Antibody mutants against a helix-turn-helix type 11 domain-containing protein

Target sequence: MSKVNLEEQDNGRQNRILLDCFRKVLDERLTKKQKFIVEFLQVNRPDNITRLAKFLSQELDCSESCVWNNLNALKRCGLVVNGENRPVRLSDVCIVVFRGDSNG

Starting antibody Fv, with heavy (H:) and light (L:) chains each numbered sequentially: VH: QVQLVQSGAEVKKPGASVKVSCKAFGYTFTKYNIHWVRQAPGQGLEWVGWISIKYGDPNYAQKFQGRVTMTRDTSISTAYMELSRLRSDDTAVYYCARHMTWYGALDIWGQGTMVTVSS VL: DIQMTQSPSSVSASVGDRVTIACRASESISQFLNWYQQRPGKAPQLLIYAASKLQSGVPSRFSGSGSGTDFTLTINSLQPEDFATYYCQQFTKGLATFGGGTKLEIK

This is the structural model for those sequences.
Amino acid sequence: MSKVNLEEQDNGRQNRILLDCFRKVLDERLTKKQKFIVEFLQVNRPDNITRLAKFLSQELDCSESCVWNNLNALKRCGLVVNGENRPVRLSDVCIVVFRGDSNG
Amino acid sequence: QVQLVQSGAEVKKPGASVKVSCKAFGYTFTKYNIHWVRQAPGQGLEWVGWISIKYGDPNYAQKFQGRVTMTRDTSISTAYMELSRLRSDDTAVYYCARHMTWYGALDIWGQGTMVTVSS
Amino acid sequence: DIQMTQSPSSVSASVGDRVTIACRASESISQFLNWYQQRPGKAPQLLIYAASKLQSGVPSRFSGSGSGTDFTLTINSLQPEDFATYYCQQFTKGLATFGGGTKLEIK
């Protein structure tokens, strides 16, 4: 086995450790509402901002303004971005963090 | 004492329509959405759709698009499901159920309404 | 649409046994998975929400696990009242889907 293969195995393991650590830090620092929004966006691809705001307002039991405040907080920390053809999505970094090394 | 109370059993001919009611008690009706789920005799649960109670916006399962209408009257805390152009395979118990705020769980169920479609 | 595949379709067990019921989603649903118990002639009742969280009033012998596509409901030390049909249900993309059900019978 070459040195390159051993370094690639070590880098892969280190990346998984870093992603796990980052996930745990986010779990401690995000509010319950923010965690729900991140989890929701992992499996939902909204394309209508008015319907999204109404849905999240009911699910989070808060005003639509509260929904936007939480989305903006997630944008400021780099977990949420605006899509070109979609009003809101998870950033690529956020997707990787919550999937781990799911590139299979 | 949170509960959902549904209208009584219905017997219908093929081609008719049925409208089932679901009255909410013991909670703020506009804070929670309502789903409709049916169960044919001896069969599993089949989701029909849900309606936003606050906004009145429905979402229907593809199978029922064009035949089902979900509405509500917030002044009497009542949700409705109307199914048209009935067929014998629409014979089922129809449940209303309350959408819990997180993860789409259905935490309170009505007693069910038997709808029988026969010639 | 997301398909939910439940297995087994039925299981025979005795009081005191441990039973495991599986539910698989056709695509990732994260933890948007809920479990219900339905006794004969009754409306379903919520047991587990968000894959693993016990609904208020549900005995601790019920537990749920899983995330993504593969989920499990476990019943430890079966009681006579646990003989019922169990359903999983997902809710993503504004739509719900139920599994086909698992009937738990006395034997």

All structures and binding effects described here are predicted by computation, and none has been measured.

1. L:Phe32 rests against the target's helical residues Phe36, Glu39, Phe40 and Val43. What does L:F32S do to the interaction? It greatly loosens the predicted interaction, so the starting design remains the current lead. The mutant cannot be placed reliably on the target. Serine is probably too small and polar to cover this largely hydrophobic patch.

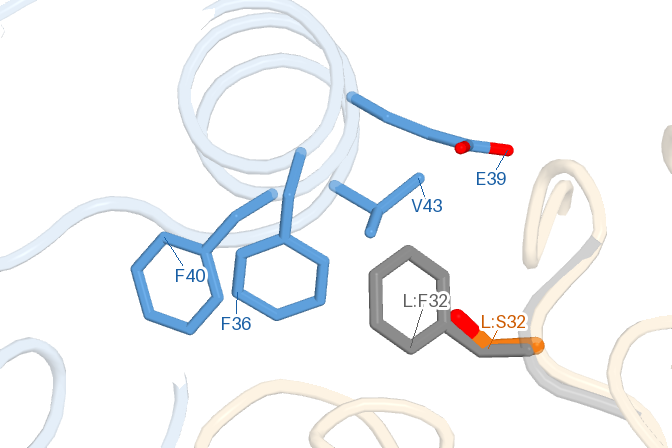
L:F32S laid onto the starting pose, with the old side chain gray, the new one orange, and target Phe36, Glu39, Phe40 and Val43 blue. The close-ups each come from a single predicted structure, whose polar contacts are dashed; the discussion ignores those that don't recur across predictions.

2. L:Lys93 hydrogen-bonds through its backbone to Asn44 in a target loop. How does predicted affinity change with L:K93Q? It rises, and the mutant becomes the current lead. Glutamine keeps that bond, fits against Asn44 and adds a hydrogen bond to the backbone of target Arg45. Its shorter, neutral side chain seems a better match for the loop's polar groups.

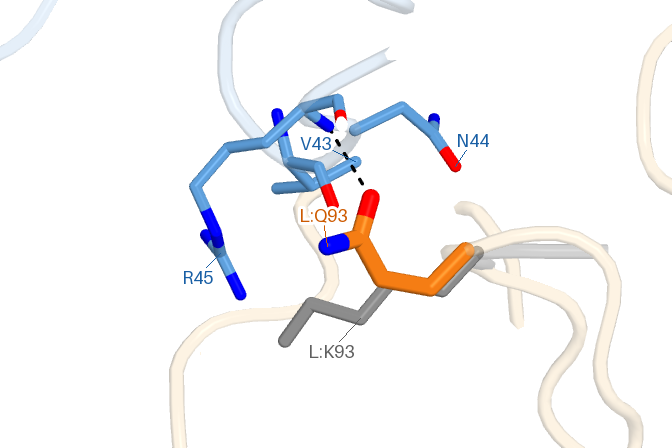
L:K93Q beside target Val43, Asn44 and Arg45.

3. L:Gln93 now engages target Asn44 and Arg45. What is the effect of L:Q93Y on predicted binding? Strongly negative, and glutamine stays. No dependable bound structure emerges, so the cause is uncertain, but a bulky ring may be unable to reproduce the amide's fit against the loop.

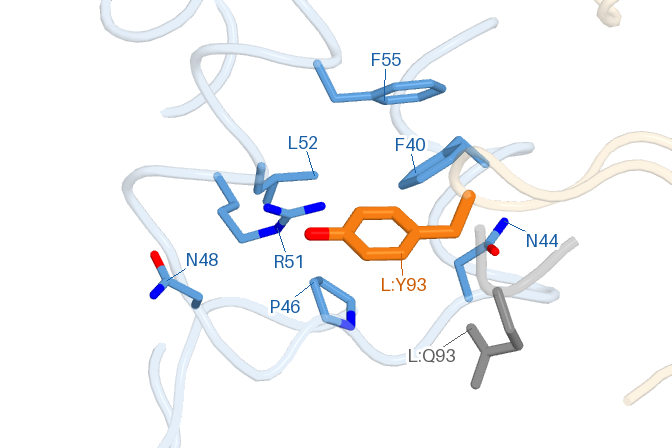
L:Q93Y among target residues including Phe40, Asn44, Pro46 and Phe55.

4. H:Lys31 forms a salt bridge with target Asp61. What does H:K31R do to the interaction? Nothing notable is predicted, and lysine stays. Arginine keeps the bridge and lies against Asp61. Elsewhere, H:Asp57 pairs with target Lys54 and L:Gln93 bonds to the backbone of target Val43, without evident benefit. Either positive side chain appears to serve.

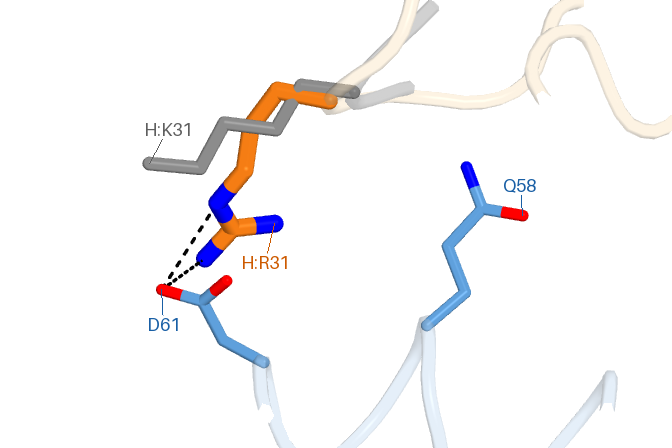
H:K31R beside target Gln58 and Asp61.

5. H:Trp102, in CDR-H3, touches target Lys32, Phe36 and Leu60 and hydrogen-bonds with Glu59. How does predicted affinity respond to H:W102I? It falls, and the mutation is dropped. Isoleucine meets target Phe36 and Phe40 and keeps a backbone bond to Glu59, but H:Thr101, L:Ser30 and L:Phe32 all lose contacts. The branched side chain may unsettle the surrounding interface.

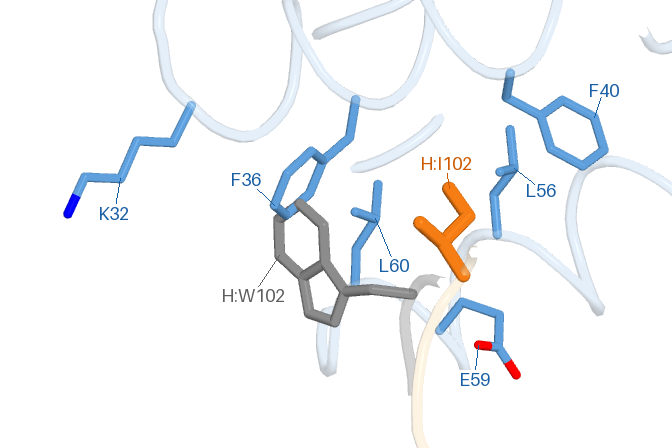
H:W102I with target Lys32, Phe36, Phe40, Leu56, Glu59 and Leu60.

6. H:W102P replaces the same tryptophan, which spans target Lys32, Phe36, Glu59 and Leu60. What is its effect on predicted binding? Positive, and this mutant becomes the current lead. Proline touches only target Phe36, while L:Ser30 gains contact with target Val43. The contacts alone do not explain the gain; proline may hold CDR-H3 in a favorable shape.

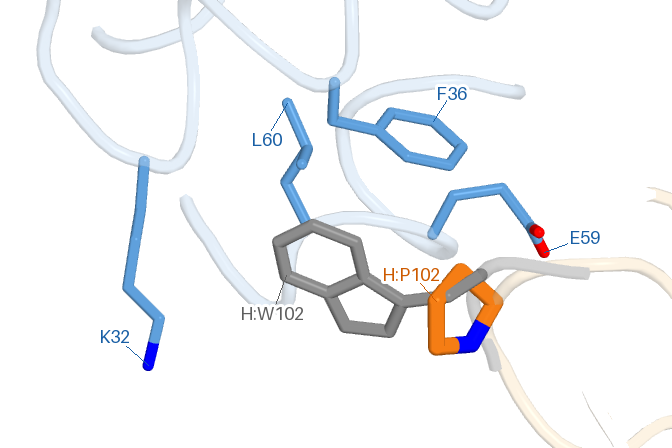
H:W102P with target Lys32, Phe36, Glu59 and Leu60.

7. L:Gln31, in CDR-L1, hydrogen-bonds to target Glu39. What does L:Q31R do to the interaction? It tightens the modelled interaction and is carried forward. Arginine makes a salt bridge with Glu39, so the likely advantage is charge attraction where there had been only a neutral hydrogen-bonding partner.

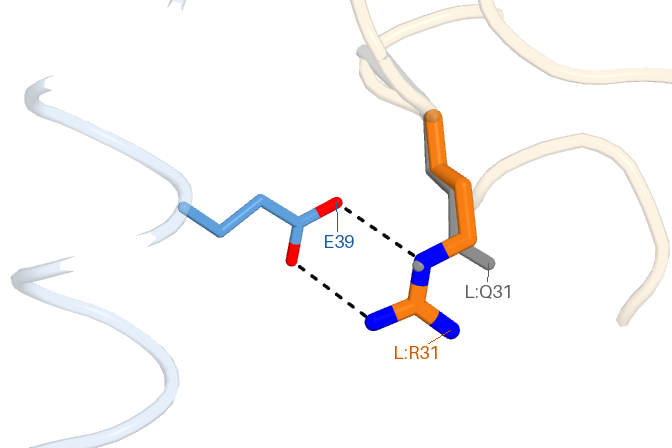
L:Q31R beside target Glu39.

8. H:Thr101 lies against target Glu59, and L:Gly94 only grazes target Asn44. How does predicted affinity change with H:T101P/L:G94R? It rises, and both mutations join the current lead. H:Pro101 keeps the Glu59 contact, which H:Pro102 now shares. L:Arg94 reaches target Phe55, though it sits near the like charge of target Arg51. Stiffer loops or added packing could help, but neither mutation can be credited separately.

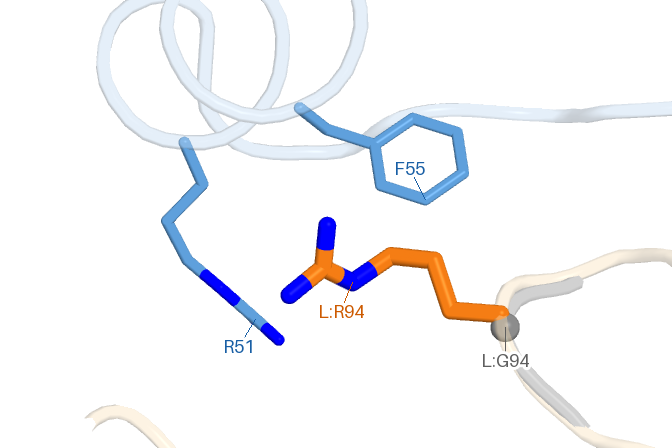
The L:G94R mutation beside target Arg51 and Phe55.

9. H:Lys31 still pairs with target Asp61. What is the effect of H:K31N on predicted binding? Neutral, so the current lead is unchanged. Asparagine makes no lasting contact with the target, while a salt bridge appears between L:Glu27 and target Arg45. Either the Asp61 bridge contributes little, as is common for exposed charge pairs, or the new one offsets its loss.

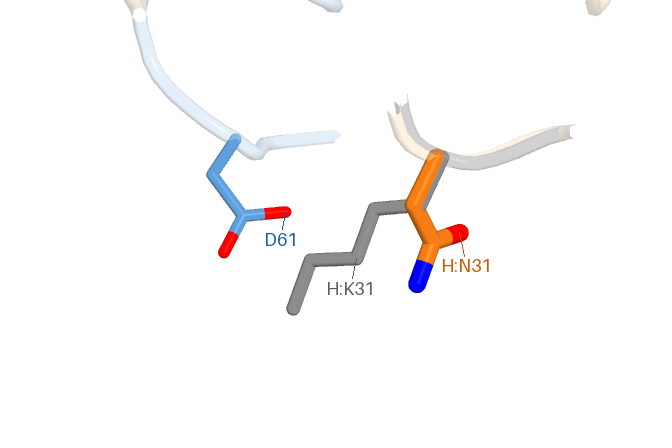
H:K31N beside target Asp61.

10. H:Tyr55, in CDR-H2, leans on target Lys54 and Gln58 and hydrogen-bonds to Glu64. What does H:Y55F do to the interaction? The predicted interaction holds, and tyrosine is retained. Phenylalanine preserves the packing but lacks the hydroxyl for Glu64, and L:Glu27 again pairs with target Arg45. The ring seems to matter more than its hydroxyl.

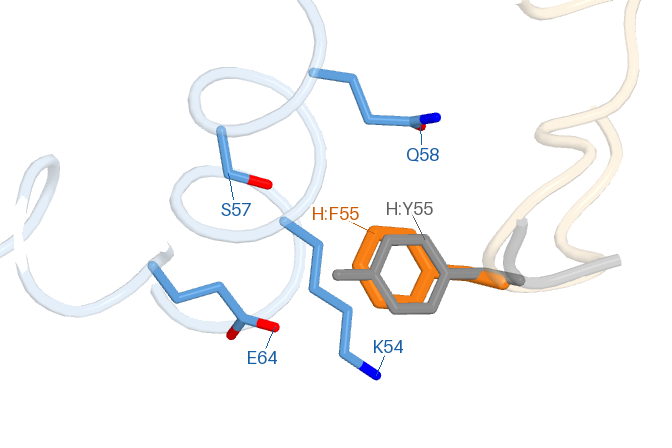
H:Y55F with target Lys54, Ser57, Gln58 and Glu64.

11. H:Tyr103 covers target Phe36 and Glu39, hydrogen-bonding to the latter, while L:Gln93 holds target Asn44 and Arg45. How does predicted affinity respond to H:Y103K/L:Q93Y? It falls, and neither mutation is kept. H:Lys103 still touches Phe36 and forms a salt bridge with Glu39. L:Tyr93 spreads over target Phe40, Asn44, Pro46, Leu52 and Phe55 but gives up glutamine's hydrogen bonds. L:Thr92 gains bonds to Asn44, while H:Pro102, L:Ser30 and L:Arg94 lose packing. The losses may outweigh the gains, though this pair alone cannot show which mutation is responsible.

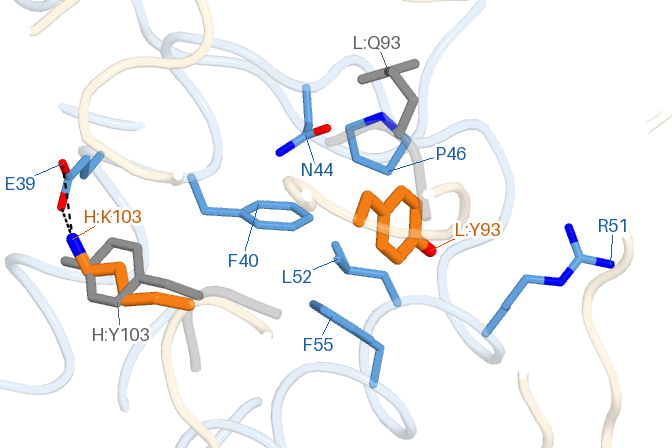
H:Y103K/L:Q93Y among target residues including Glu39, Phe40, Asn44 and Phe55.

12. L:Arg94 touches target Phe55, close to target Arg51. What is the effect of L:R94T on predicted binding? Neutral, and arginine stays. Threonine keeps the Phe55 contact and removes the closeness of two positive charges. This suggests that the position needs no charge, and that any repulsion from Arg51 is minor or compensated.

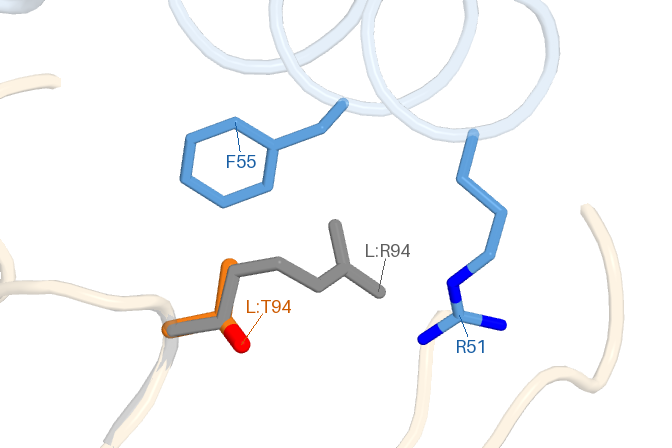
L:R94T beside target Arg51 and Phe55.

13. H:Asn59 hydrogen-bonds to target Arg51. What does H:N59Q do to the interaction? Nothing notable in the prediction, and the current lead stands. The longer glutamine finds no consistent partner on the target, which implies that the original bond adds little.

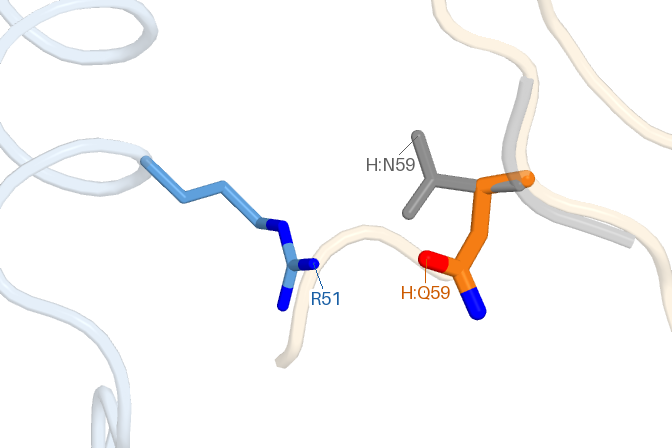
H:N59Q beside target Arg51.

14. L:Ser28 just brushes target Val43. How does predicted affinity change with L:S28F? It holds steady, and the mutation is not adopted. Phenylalanine reaches target Gln42, Val43, Arg99 and Ser102, while L:Ser30 loses its Val43 contact. The extra packing, apparently at the rim of the interface, may merely replace what it displaces.

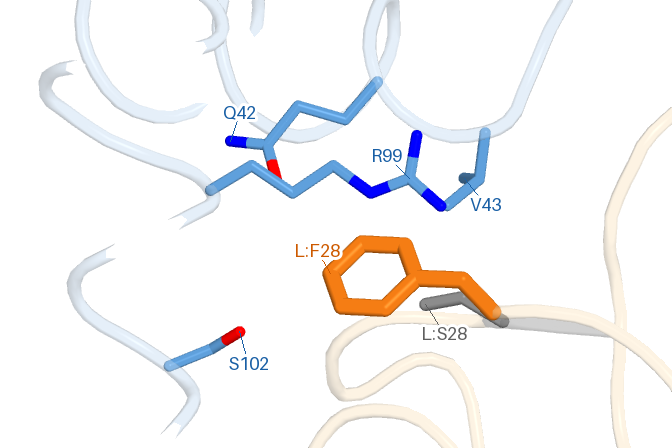
L:S28F with target Gln42, Val43, Arg99 and Ser102.

15. H:Pro101 sits against target Glu59. What is the effect of H:P101G on predicted binding? Negative, so proline remains. Glycine hardly reaches Glu59. It removes the side chain and frees the backbone, so both poorer packing and a floppier CDR-H3 are plausible causes.

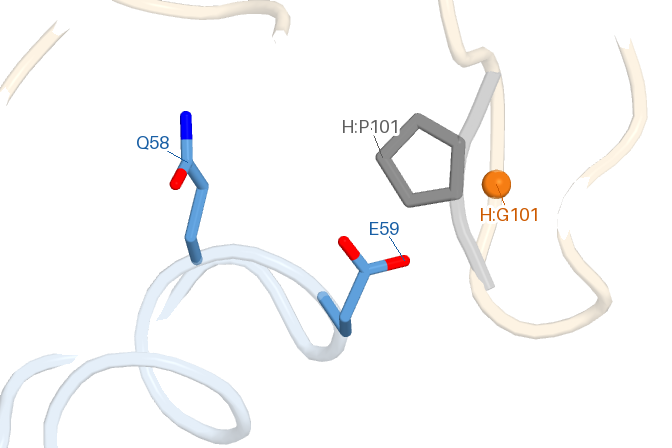
H:P101G beside target Gln58 and Glu59.

16. H:Asn33 hydrogen-bonds to target Gln58, and L:Ile29 has only a glancing contact with target Val43. What does H:N33L/L:I29D do to the interaction? It loosens the predicted interaction sharply, and both mutations are discarded. H:Leu33 touches Gln58 without bonding to it, and L:Asp29 has no stable target contact. The backbones of H:Thr30 and H:Lys31 bond to Gln58 instead, but H:Tyr55, H:Pro102 and H:Tyr103 lose packing. The missing amide could be responsible, as could a charge where isoleucine may support CDR-L1; the two effects cannot be separated.

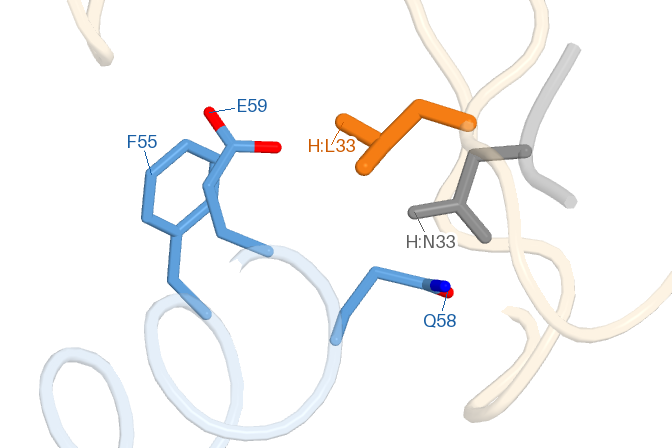
The H:N33L mutation with target Phe55, Gln58 and Glu59.

17. L:Gln93 retains its bonds to target Asn44 and Arg45. How does predicted affinity respond to L:Q93Y alone, made on the current lead? It falls, and glutamine is kept. Tyrosine holds on to Asn44 but loses the Arg45 backbone bond, and L:Thr92 slips off target Val43. These losses are the likely cause. The mutation is thus unfavorable even without H:Y103K, whose own effect remains unknown.

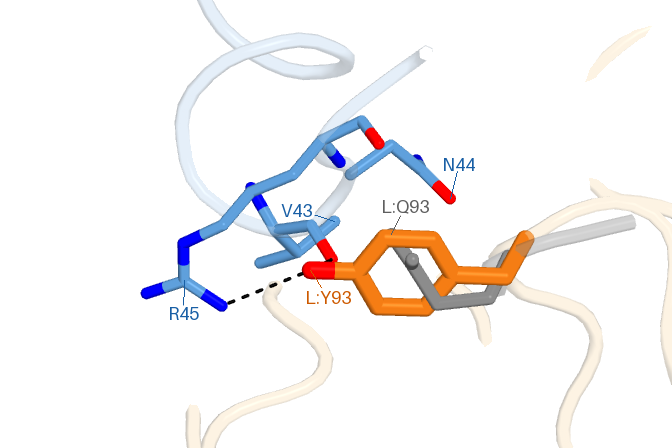
L:Q93Y beside target Val43, Asn44 and Arg45.

18. L:Q93W puts tryptophan in place of the same glutamine beside target Asn44 and Arg45. What is its effect on predicted binding? Negative, leaving the current lead in place. Tryptophan keeps the backbone bond to Asn44 and also contacts target Phe40, Pro46, Leu52 and Phe55. Yet the Arg45 bond and the contact of L:Thr92 with target Val43 disappear again. A broad aromatic surface seems a poor exchange for a well-placed amide.

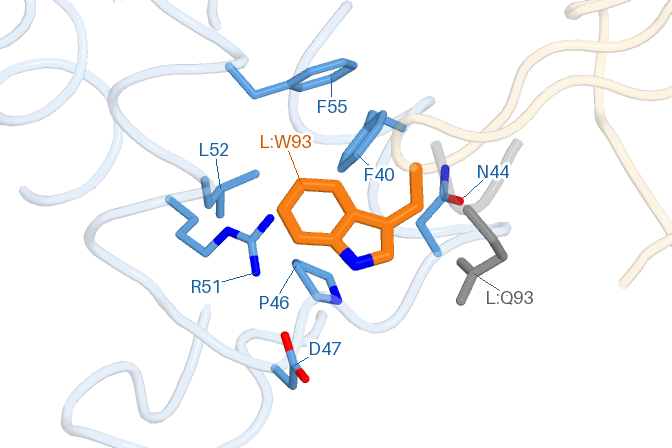
L:Q93W among target residues including Phe40, Asn44, Pro46, Leu52 and Phe55.

The best design overall is mutant 8, which carries H:T101P/H:W102P/L:Q31R/L:K93Q/L:G94R. It is predicted to bind far better than the starting design, and its interface is modelled with confidence.

Its sequence: VH: QVQLVQSGAEVKKPGASVKVSCKAFGYTFTKYNIHWVRQAPGQGLEWVGWISIKYGDPNYAQKFQGRVTMTRDTSISTAYMELSRLRSDDTAVYYCARHMPPYGALDIWGQGTMVTVSS VL: DIQMTQSPSSVSASVGDRVTIACRASESISRFLNWYQQRPGKAPQLLIYAASKLQSGVPSRFSGSGSGTDFTLTINSLQPEDFATYYCQQFTQRLATFGGGTKLEIK

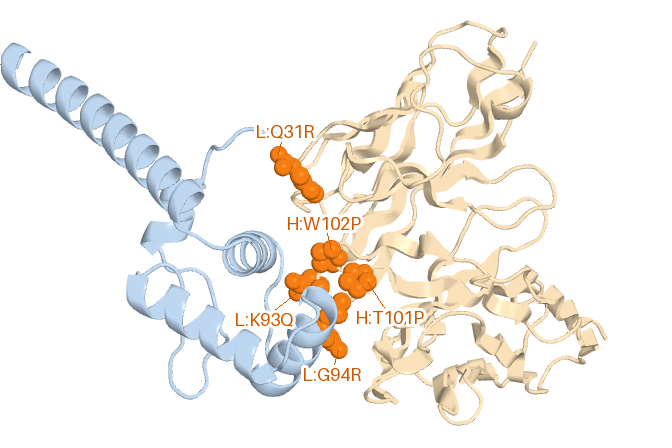
The whole final complex, with the target pale blue, the binder pale orange and the side chains that differ from the start as orange spheres.

On the target helix bearing Phe36, Glu39, Phe40 and Val43, the predictions favor hydrophobic cover from L:Phe32, accompanied by H:Tyr103 and L:Thr92. They also favor arginine at L:31 near Glu39, which takes hydrogen bonds from L:Ser30 and H:Tyr103. At the target's Asn44 and Arg45 loop, glutamine at L:93 is preferred to lysine, tyrosine or tryptophan.

In CDR-H3, the predictions favor prolines at H:101 and H:102, next to target Glu59 and Phe36. Nearby, H:His99 bonds to Glu59, H:Asn33 and H:Ser52 offer polar groups to target Gln58, and H:Trp50 and L:Phe91 meet target Phe55, although none of these five binder residues is varied alone. Positions H:31, H:55, H:59, L:28 and L:94 tolerate the alternatives tried in place of their final residues.

For predicted affinity, avoid a small polar residue at L:32, large aromatics at L:93, glycine at H:101, isoleucine at H:102 and the combination H:N33L/L:I29D. Well-placed polar groups and a restrained CDR-H3 appear to count for more here than added bulk.